# A nanobody against the helical face of an NTF2 domain

This site asks a binder to cover nonpolar side chains while satisfying the polar groups around them. The target, an NTF2 domain-containing protein from Amniota, presents a helical face of aliphatic, aromatic and charged residues, bordered by strands and loops. Every structure and outcome here is a computed prediction, with no binding measurement behind it.

Target sequence: MAESPMWEQVGASFVHLYYRHFDADRVQLSALYNLPFQKIQHSITSQDHQPAPDNCILSMVVGQLKVDEEPVMGFHQLFILKNMNDKWICTNDIFRLALYNFA

Starting nanobody: QVQLQESGGGLVQAGGSLRLSCAASGTRFSFNPTGWYRQAPGKERELVASIYINGGTKYADSVKGRFTISRDNAKNTVYLQMNSLKPEDTAVYYCAVERYSSSNVNEPTRYWGQGTQVTVSS

Modelled complex:
């Protein structure tokens, strides 16, 4: 039984921490994004992690986002993680909602 | 296989201090979030403190300002410094590590140590 690669372990740990804190601490995130909502929930559909140059980790998340009682929306999010002083820090964050042209 | 070994428990007078240690094999604390939990007789196990891979920490309200969690990645060891101990801190203290996987997107696997007894006398 081989252990998962380091980048898969670190990436998965970060992704779950990020969304758990995001969904739990919506007041902080609402202030940052100036969003008038009371509930937000991210549901991860899939995630992929790769080593990247300079000992970074590239982490990609595809998932679904629910805000209050609105219809579920798809999203994609990309993170770059870097080990700085024995801590894994997110240095880059790209977020995009998937928008539908009909429904 | 993941193994966690707690140490540093014992008997101490109220107002005193103890430092708990948790050494790991089969996993790295630098890759996975880690926490200290405690369980008093007849009570449910409760989270005391967490440390995350980004270095962030969280504490139960009952221990804030008195307990400090820290991590030494070179020794693969997590510590809980407990100061100003009270009789209500008496419990078995457990360390735990949570391992997340991209293939099990919703459920971490949690691994526990055997626990170390902390007894605070009045």
């Amino acid at each position: 039984m081989a252990e998962s690669p380091m980048w898969e372990q670190v990436g998965a740990s970060f992704v779950h921490l990020y969304y758990r804190h995001f969904d739990a601490d919506r007041v902080q995130l609402s202030a940052l994004y100036n969003l008038p909502f009371q509930k937000i929930q991210h549901s991860i559909t899939s995630q992929d992690h790769q080593p990247a140059p300079d000992n970074c980790i590239l982490s990609m998340v595809v998932g679904q986002l629910k805000v209050d009682e609105e219809p579920v929306m798809g999203f994609h999010q990309l993170f770059i993680l870097k080990n700085m002083n024995d801590k894994w820090i997110c240095t880059n964050d790209i977020f995009r909602l998937a928008l539908y042209n009909f429904a | 296989q993941v193994q966690l070994q707690e140490s540093g428990g014992g008997l101490v007078q109220a107002g005193g201090s103890l430092r708990l240690s948790c050494a790991a094999s089969g996993t790295r604390f630098s890759f996975n979030p880690t926490g200290w939990y405690r369980q008093a007789p007849g009570k449910e196990r409760e989270l005391v403190a967490s440390i995350y891979i980004n270095g962030g920490t969280k504490y139960a309200d009952s221990v804030k300002g008195r307990f400090t969690i820290s991590r030494d990645n070179a020794k693969n060891t997590v510590y809980l410094q407990m100061n100003s101990l009270k009789p209500e801190d008496t419990a078995v203290y457990y360390c735990a590590v949570e391992r997340y996987s991209s293939s099990n997107v919703n459920e971490p696997t949690r691994y526990w140590g055997q626990g170390t007894q902390v007894t605070v006398s009045s």

Numbering is sequential along each chain rather than by an antibody scheme. Replaced residues belong to the binder, and the partners they touch belong to the target. Each variant is built on and compared with the reference, the best design so far.

## CDR2 and CDR3 along the helical face

I53P/Y100Q/S101T replaces Ile53, which packs on target Val10, Ser13, Phe14 and Trp88 and hydrogen-bonds to Trp88 backbone to backbone. Tyr100 rests on Ala12 and His16, while Ser101 grazes Ala12 and Gln47. The predicted hold on the target becomes far looser, and no reliable pose emerges. Proline's missing backbone NH and the loss of the tyrosine ring are both possible causes.

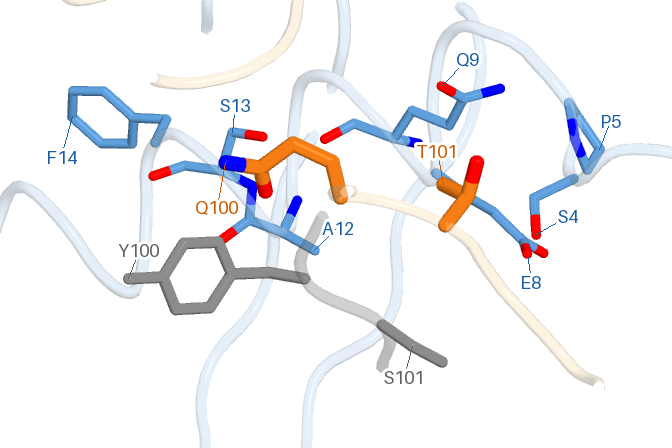
Y100Q/S101T laid onto the reference pose near target Gln9, Ala12 and Ser13, with old side chains gray, new ones orange and target residues blue. Dashes in these pictures mark polar contacts in a single prediction; the text goes by what most predictions agree on, which may be fewer bonds.

N32D/Y52V/G55R/E98Y alters Asn32, hydrogen-bonded to target Gln9, and Tyr52, packed on Leu17 and His21. Gly55 brushes Lys87, and Glu98 has no steady partner. This variant is predicted to be much less able to bind. Its placement is uncertain, though valine may be too short to substitute for the ring, and arginine may repel target Lys87.

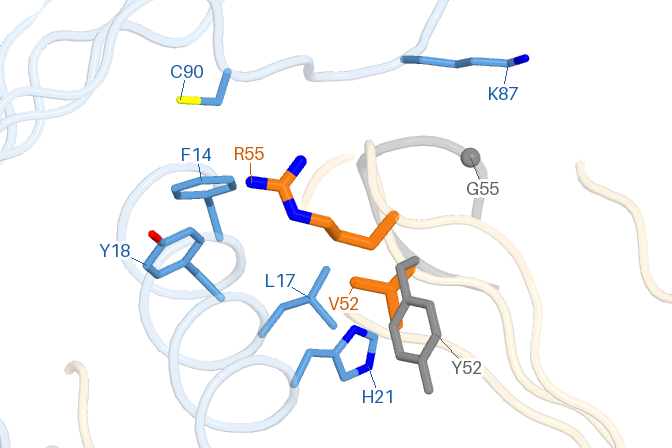
Y52V/G55R laid onto the reference pose near target Leu17, His21 and Lys87.

V105I lengthens a CDR3 side chain that packs on target Ile44. The replacement is predicted to be roughly neutral for binding, so the reference stays. Isoleucine meets the same partner, and its extra carbon apparently adds little.

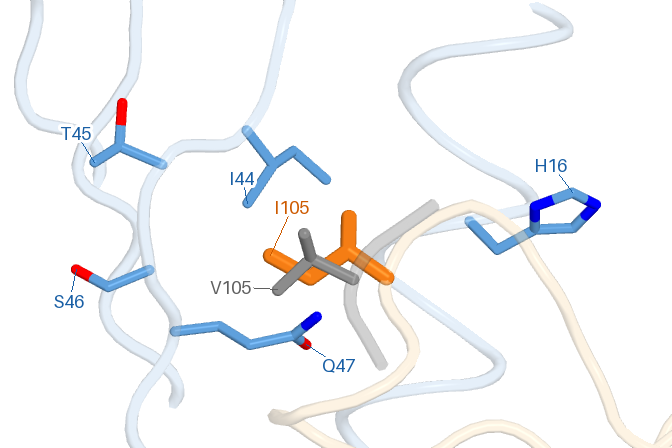
V105I beside target Ile44 and its neighbors.

I53W/N54W/E98Y/S102H puts aromatic rings at Ile53 in its nonpolar patch, Asn54 on target Leu17, the unengaged Glu98, and Ser102 on Gln47. The modelled binder is a far weaker hit than the reference and has no dependable pose. Two adjacent tryptophans may overcrowd CDR2, although the four replacements cannot be separated.

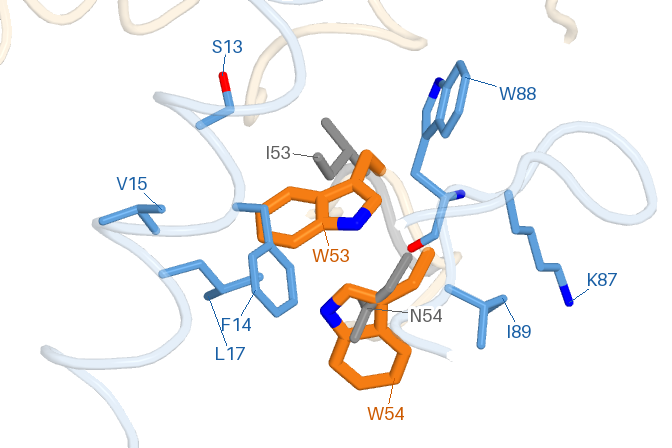
I53W/N54W laid onto the reference pose near target Phe14, Leu17 and Trp88.

I53V/N54Y/K58S trims Ile53 beside target Trp88, enlarges Asn54 on Leu17, and shortens Lys58, which has no stable contact. The computed verdict for binding is impairment. The pose is too uncertain to identify a cause, though bulk at position 54 is a candidate.

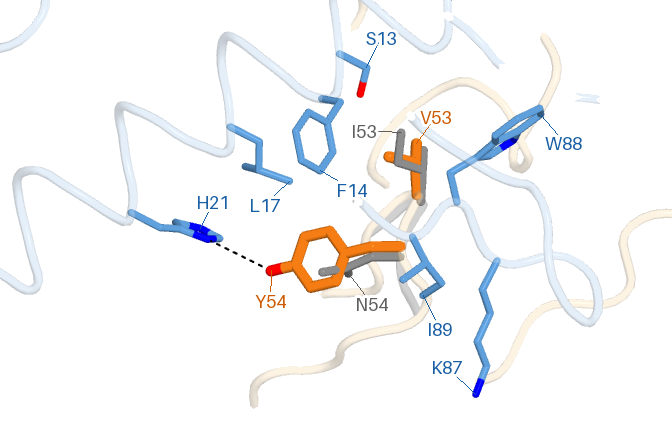
I53V/N54Y near target Phe14, Leu17 and Trp88.

P33Y/G55R/S102G changes Pro33 and Gly55, which lightly touch target Ser13 and Lys87 respectively, and Ser102, which lies against Gln47. The hold is predicted to loosen, with no trustworthy pose. Large side chains may fit poorly where proline and glycine sat.

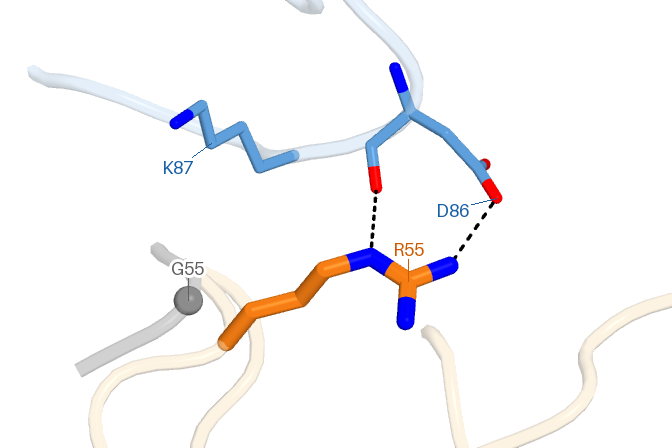
G55R beside target Asp86 and Lys87.

N54V/S102Q/V105K replaces the residues packed on target Leu17, Gln47 and Ile44, in that order. The variant is expected to be less able to bind. The model does not settle on a placement, so contacts cannot explain the decline.

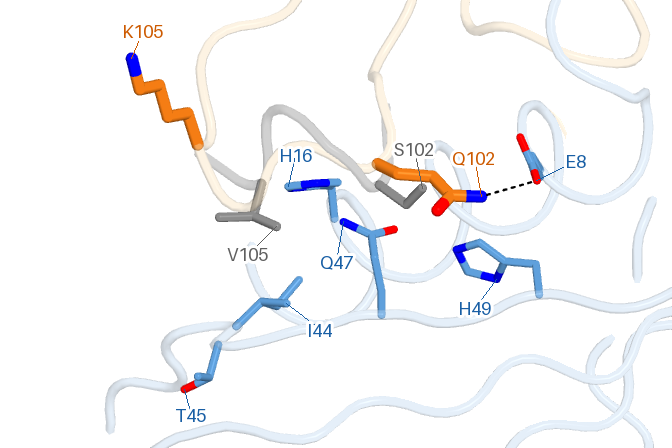
S102Q/V105K near target Glu8, Ile44 and Gln47.

Y52W/Y100N/S102Y/V105L changes Tyr52 on target Leu17 and His21, Tyr100 on Ala12 and His16, Ser102 on Gln47, and Val105 on Ile44. Together these are predicted to be highly detrimental to binding. No convincing pose results, perhaps because both tyrosine contacts with the helical face are disturbed at once.

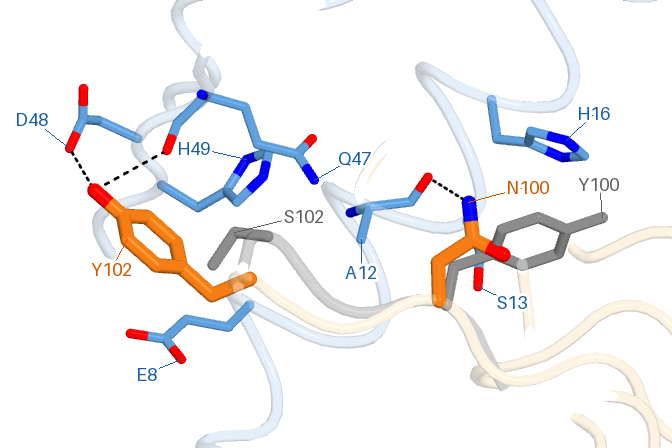
S102Y/Y100N near target Ala12, His16 and Gln47.

## The charged rims and CDR3

R99K exchanges the arginine that forms a salt bridge with target Glu3. This binder is a stronger predicted hit and becomes the reference. Lysine keeps the positive charge but only grazes Glu3 and Gln9, so the contacts do not account for the gain.

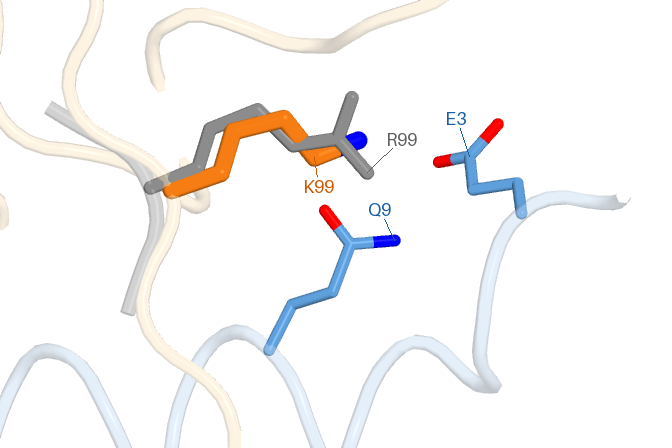
R99K near target Glu3 and Gln9.

R28T/I53V/K58E/E107T changes Arg28 and Glu107, neither steadily engaged, Ile53 in its nonpolar patch, and Lys58, whose positive charge lies close to target Arg20. The computed verdict is improvement, and all four replacements enter the reference. Glu58 forms a salt bridge with target Arg20 and a hydrogen bond to His21. Val53 gives up target Val10 but keeps the other contacts, including the backbone bond to Trp88. Thr28 brushes target Glu3, and Thr107 stays unengaged. Elsewhere, binder Tyr52 gains a hydrogen bond to target Arg20, and packing on target Ser13 passes from binder Tyr100 to Pro33. Turning repulsion into attraction is a plausible explanation, though this variant does not isolate it.

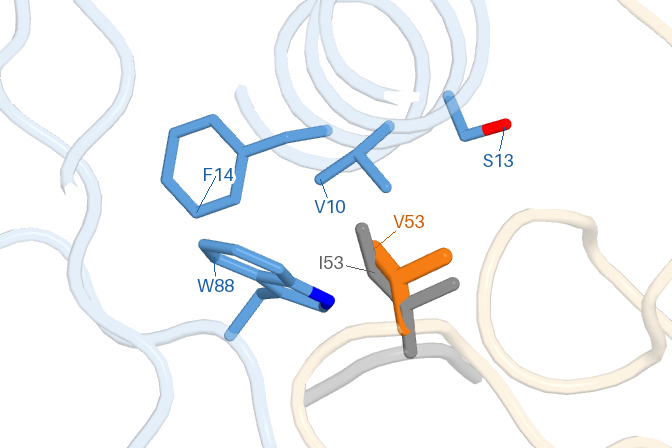
I53V with target Val10, Ser13, Phe14 and Trp88.

S102A removes the hydroxyl from the serine packed on target Gln47. The predicted hold is looser, and the reference is unchanged. The binder adopts a different pose, with the Ala102 backbone hydrogen-bonded to target Gln9 and Ser13. In this sequence context, the serine may help keep CDR3 in position.

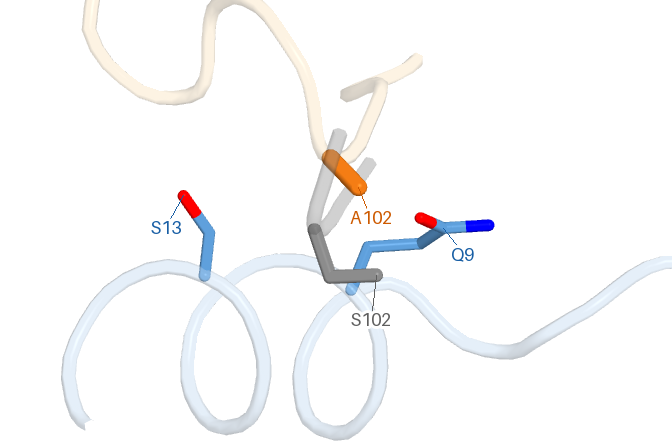
S102A near target Gln9 and Ser13, with the old binder laid onto the new pose.

P33S/S102A/V105R combines that replacement with changes at Pro33, packed on target Ser13, and Val105, which packs on Ile44 and makes a backbone hydrogen bond to His16. The variant is predicted to be better able to bind and becomes the reference. Ser33 hydrogen-bonds to target Ser13, while Ala102 packs on Glu8 and bonds through its backbone to Ser4. Arg105 forms a salt bridge with target Glu8, packs on Gln47 and makes a backbone hydrogen bond to it.

Binder Asn106 also bonds to target Gln47, and binder Tyr52 and Tyr100 gain packing on target His21 and Ser13. Hydrogen bonds from binder Phe31 to target Ser13 and from binder Lys99 to target Gln9 disappear. Since S102A alone is unfavorable, alanine seems to depend on its companions, perhaps suiting a loop that arginine anchors differently.

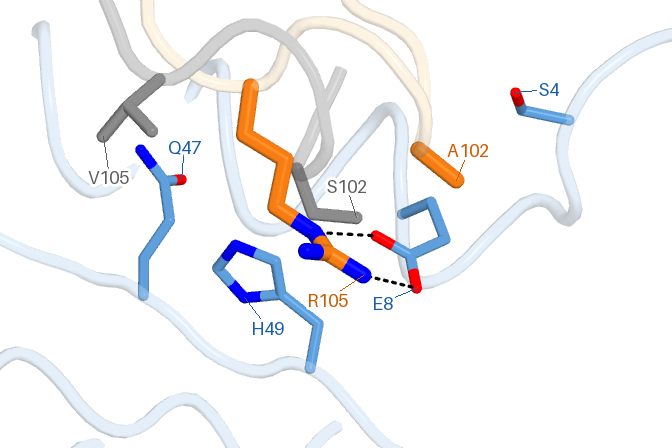
V105R/S102A near target Ser4, Glu8 and Gln47, with the old binder laid onto the new pose.

## The central patch and its polar surroundings

S30F/N54Y/Y100T/A102H alters Ser30, which grazes target Trp88, and Asn54, in light contact with Leu17, Lys87, Trp88 and Ile89. It also replaces Tyr100 on Ala12, Ser13 and His16, and Ala102 against Ser4 and Glu8. The set is predicted to be severely detrimental to binding, and the pose is unresolved. Crowding at the three small residues or loss of the tyrosine ring could be responsible.

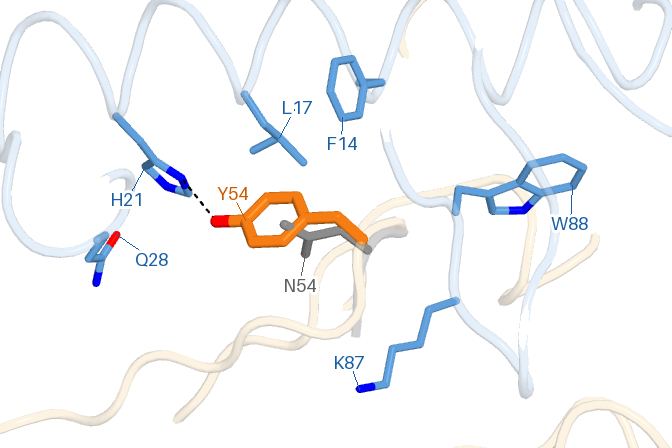
N54Y near target Phe14, Leu17, Lys87 and Trp88.

Y52R/V53I/K99R/A102S replaces Tyr52, which touches target Leu17, Arg20 and His21. It also reverts Val53 on Ser13, Phe14 and Trp88, Lys99, now salt-bridged to Glu3, and Ala102 on Ser4 and Glu8. The result is a much weaker predicted hit. Arg52 retains only target His21, Ile53 regains Val10, Arg99 has no steady partner, and Ser102 returns to Gln47. Binder Glu58 loses both its bonds and binder Asn32 loses target Gln9, although binder Glu98 picks up target Arg20. A positive charge so near that arginine may disrupt the polar network.

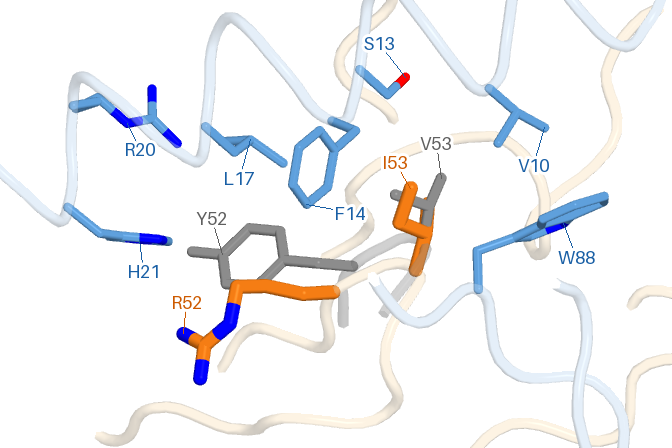
V53I/Y52R near target Val10, Leu17, Arg20, His21 and Trp88.

N54M changes only the asparagine that skims target Leu17, Lys87, Trp88 and Ile89. The computed verdict for binding is severe impairment. Methionine reaches target Phe14, but binder Val53 stops packing on target Trp88, suggesting that the new contact displaces a more useful one. Every variant replacing Asn54 fares worse, so its compact polar side chain may suit the loop's shape.

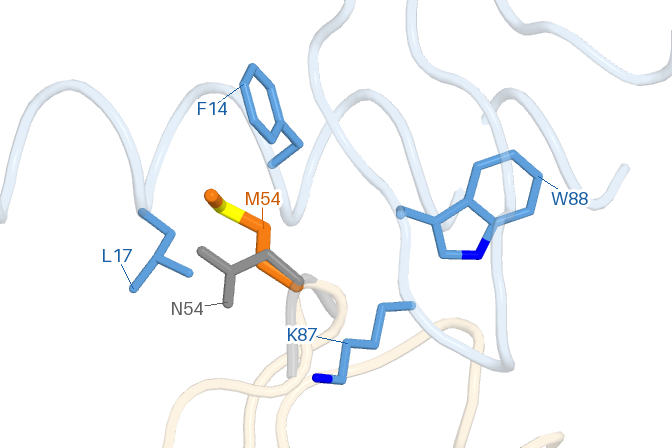
N54M among target Phe14, Leu17, Lys87 and Trp88.

E58Y removes the carboxylate that bonds to target Arg20 and His21. The hold is predicted to be looser than the reference's. Tyrosine finds no lasting partner, and binder Tyr52 loses its hydrogen bond to target Arg20. Farther away, binder Ala102 and Arg105 lose their bonds to target Ser4 and Glu8, while binder Lys99 regains target Gln9. This single replacement supports a role for the negative charge in seating the binder.

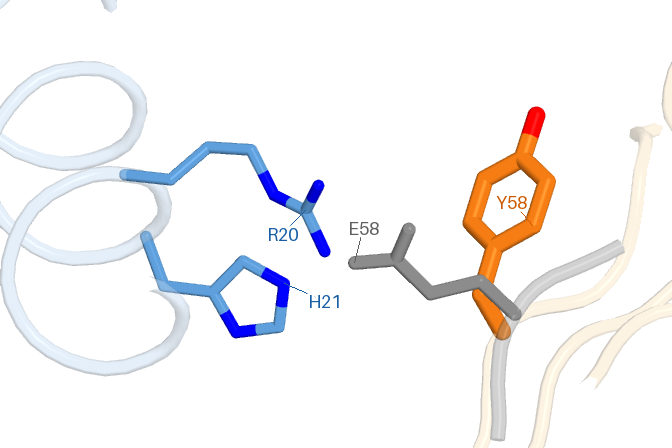
E58Y beside target Arg20 and His21.

S33V replaces the serine hydrogen-bonded to target Ser13. The variant is expected to be far less able to bind. Valine makes only glancing contact there, and three binder residues lose target contacts: Val53 with Ser13, Glu58 its salt bridge with Arg20, and Ala102 its bond to Ser4. Binder Lys99 again bonds to target Gln9. A branched side chain without a hydroxyl probably fits this polar spot poorly and shifts its neighbors.

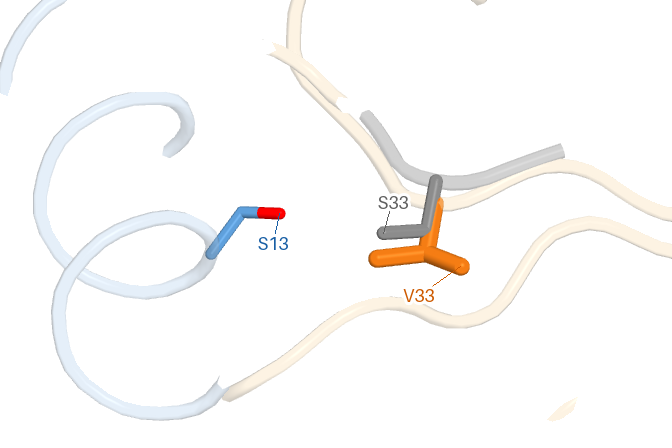
S33V beside target Ser13.

S30I/Y52T/E58R/R105K changes Ser30 near target Trp88, Tyr52 on Leu17, Arg20 and His21, Glu58 on Arg20 and His21, and Arg105 on Glu8 and Gln47. The combination is predicted to be strongly detrimental to binding. Ile30 packs on target Asp86, Thr52 keeps only Leu17, and Arg58 engages His21 and forms a salt bridge with Asp25. Lys105 moves to target Ile44 and Thr45, while binder Ala102 and Asn106 lose their hydrogen bonds. The new contacts apparently cannot offset the loss of the Arg20 and Glu8 pairings.

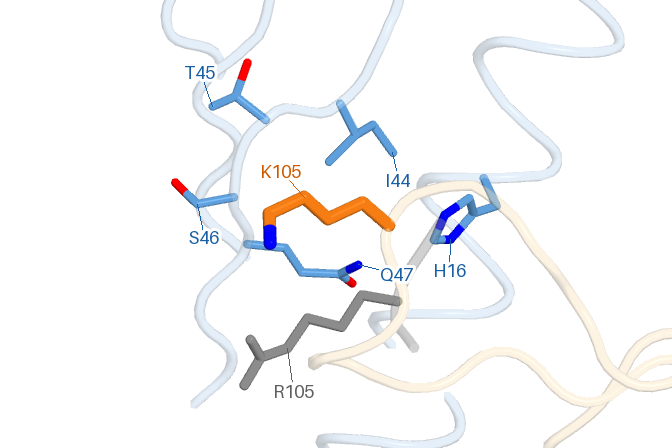
R105K near target Ile44, Thr45 and Gln47, with the old binder laid onto the new pose.

F31W/Y52L/G55V/A102Y alters Phe31 on target Met6, Gln9 and Val10, Tyr52 on Leu17, Arg20 and His21, Gly55 near Lys87, and Ala102 on Ser4 and Glu8. The modelled binder is a far weaker hit. Trp31 keeps the same partners, Leu52 retains only target Leu17, Val55 packs on His21, and Tyr102 merely skims Ser4 and Glu8. Binder Asn54 gains packing on target Phe14 and Leu17, but binder Glu58 loses both bonds. Disruption around target Arg20 again seems a likely contributor.

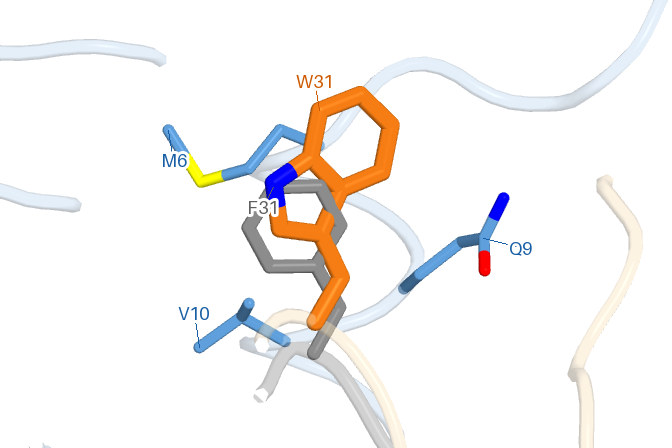
F31W against target Met6, Gln9 and Val10.

## What the target asks of a binder

The best design carries R28T/P33S/I53V/K58E/R99K/S102A/V105R/E107T. It is predicted to bind far better than the starting nanobody, with moderate confidence in its modelled interface.

Final sequence: QVQLQESGGGLVQAGGSLRLSCAASGTTFSFNSTGWYRQAPGKERELVASIYVNGGTEYADSVKGRFTISRDNAKNTVYLQMNSLKPEDTAVYYCAVEKYSASNRNTPTRYWGQGTQVTVSS

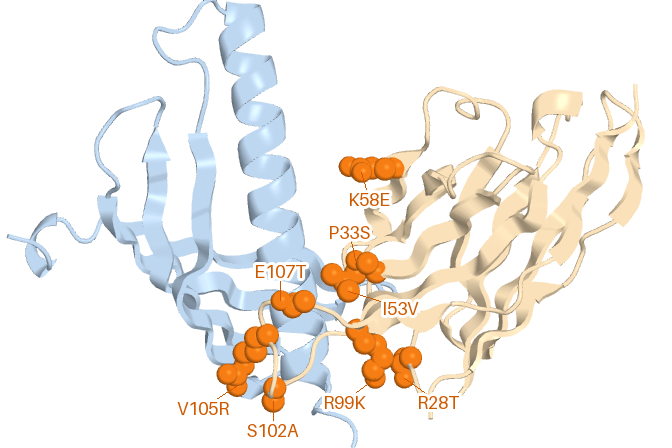
The final complex, with the target pale blue, the binder pale orange and side chains that differ from the start shown as orange spheres.

The predictions favor a snug nonpolar center. Binder Phe31 covers target Met6 and Val10, while a small aliphatic residue at binder position 53 packs on target Phe14 and Trp88 and keeps the backbone bond to Trp88. Binder Tyr52 spans target Leu17, Arg20 and His21, and binder Tyr100 covers target Ala12, Ser13 and His16. Every variant replacing either tyrosine fares much worse, though always with other changes present.

Around that center, the favored binder has matched polar groups: Asn32 for target Gln9, Ser33 for target Ser13, Glu58 for target Arg20 and His21, and Lys99 for target Glu3. Binder Arg105 pairs with target Glu8 and shares target Gln47 with binder Asn106. Binder Ala102 is favored only alongside P33S/V105R.

The predictions argue against replacing binder Asn54, removing the hydroxyl at position 33 or the carboxylate at 58, and adding bulk at 55 or 102, although that last caution rests only on combined replacements.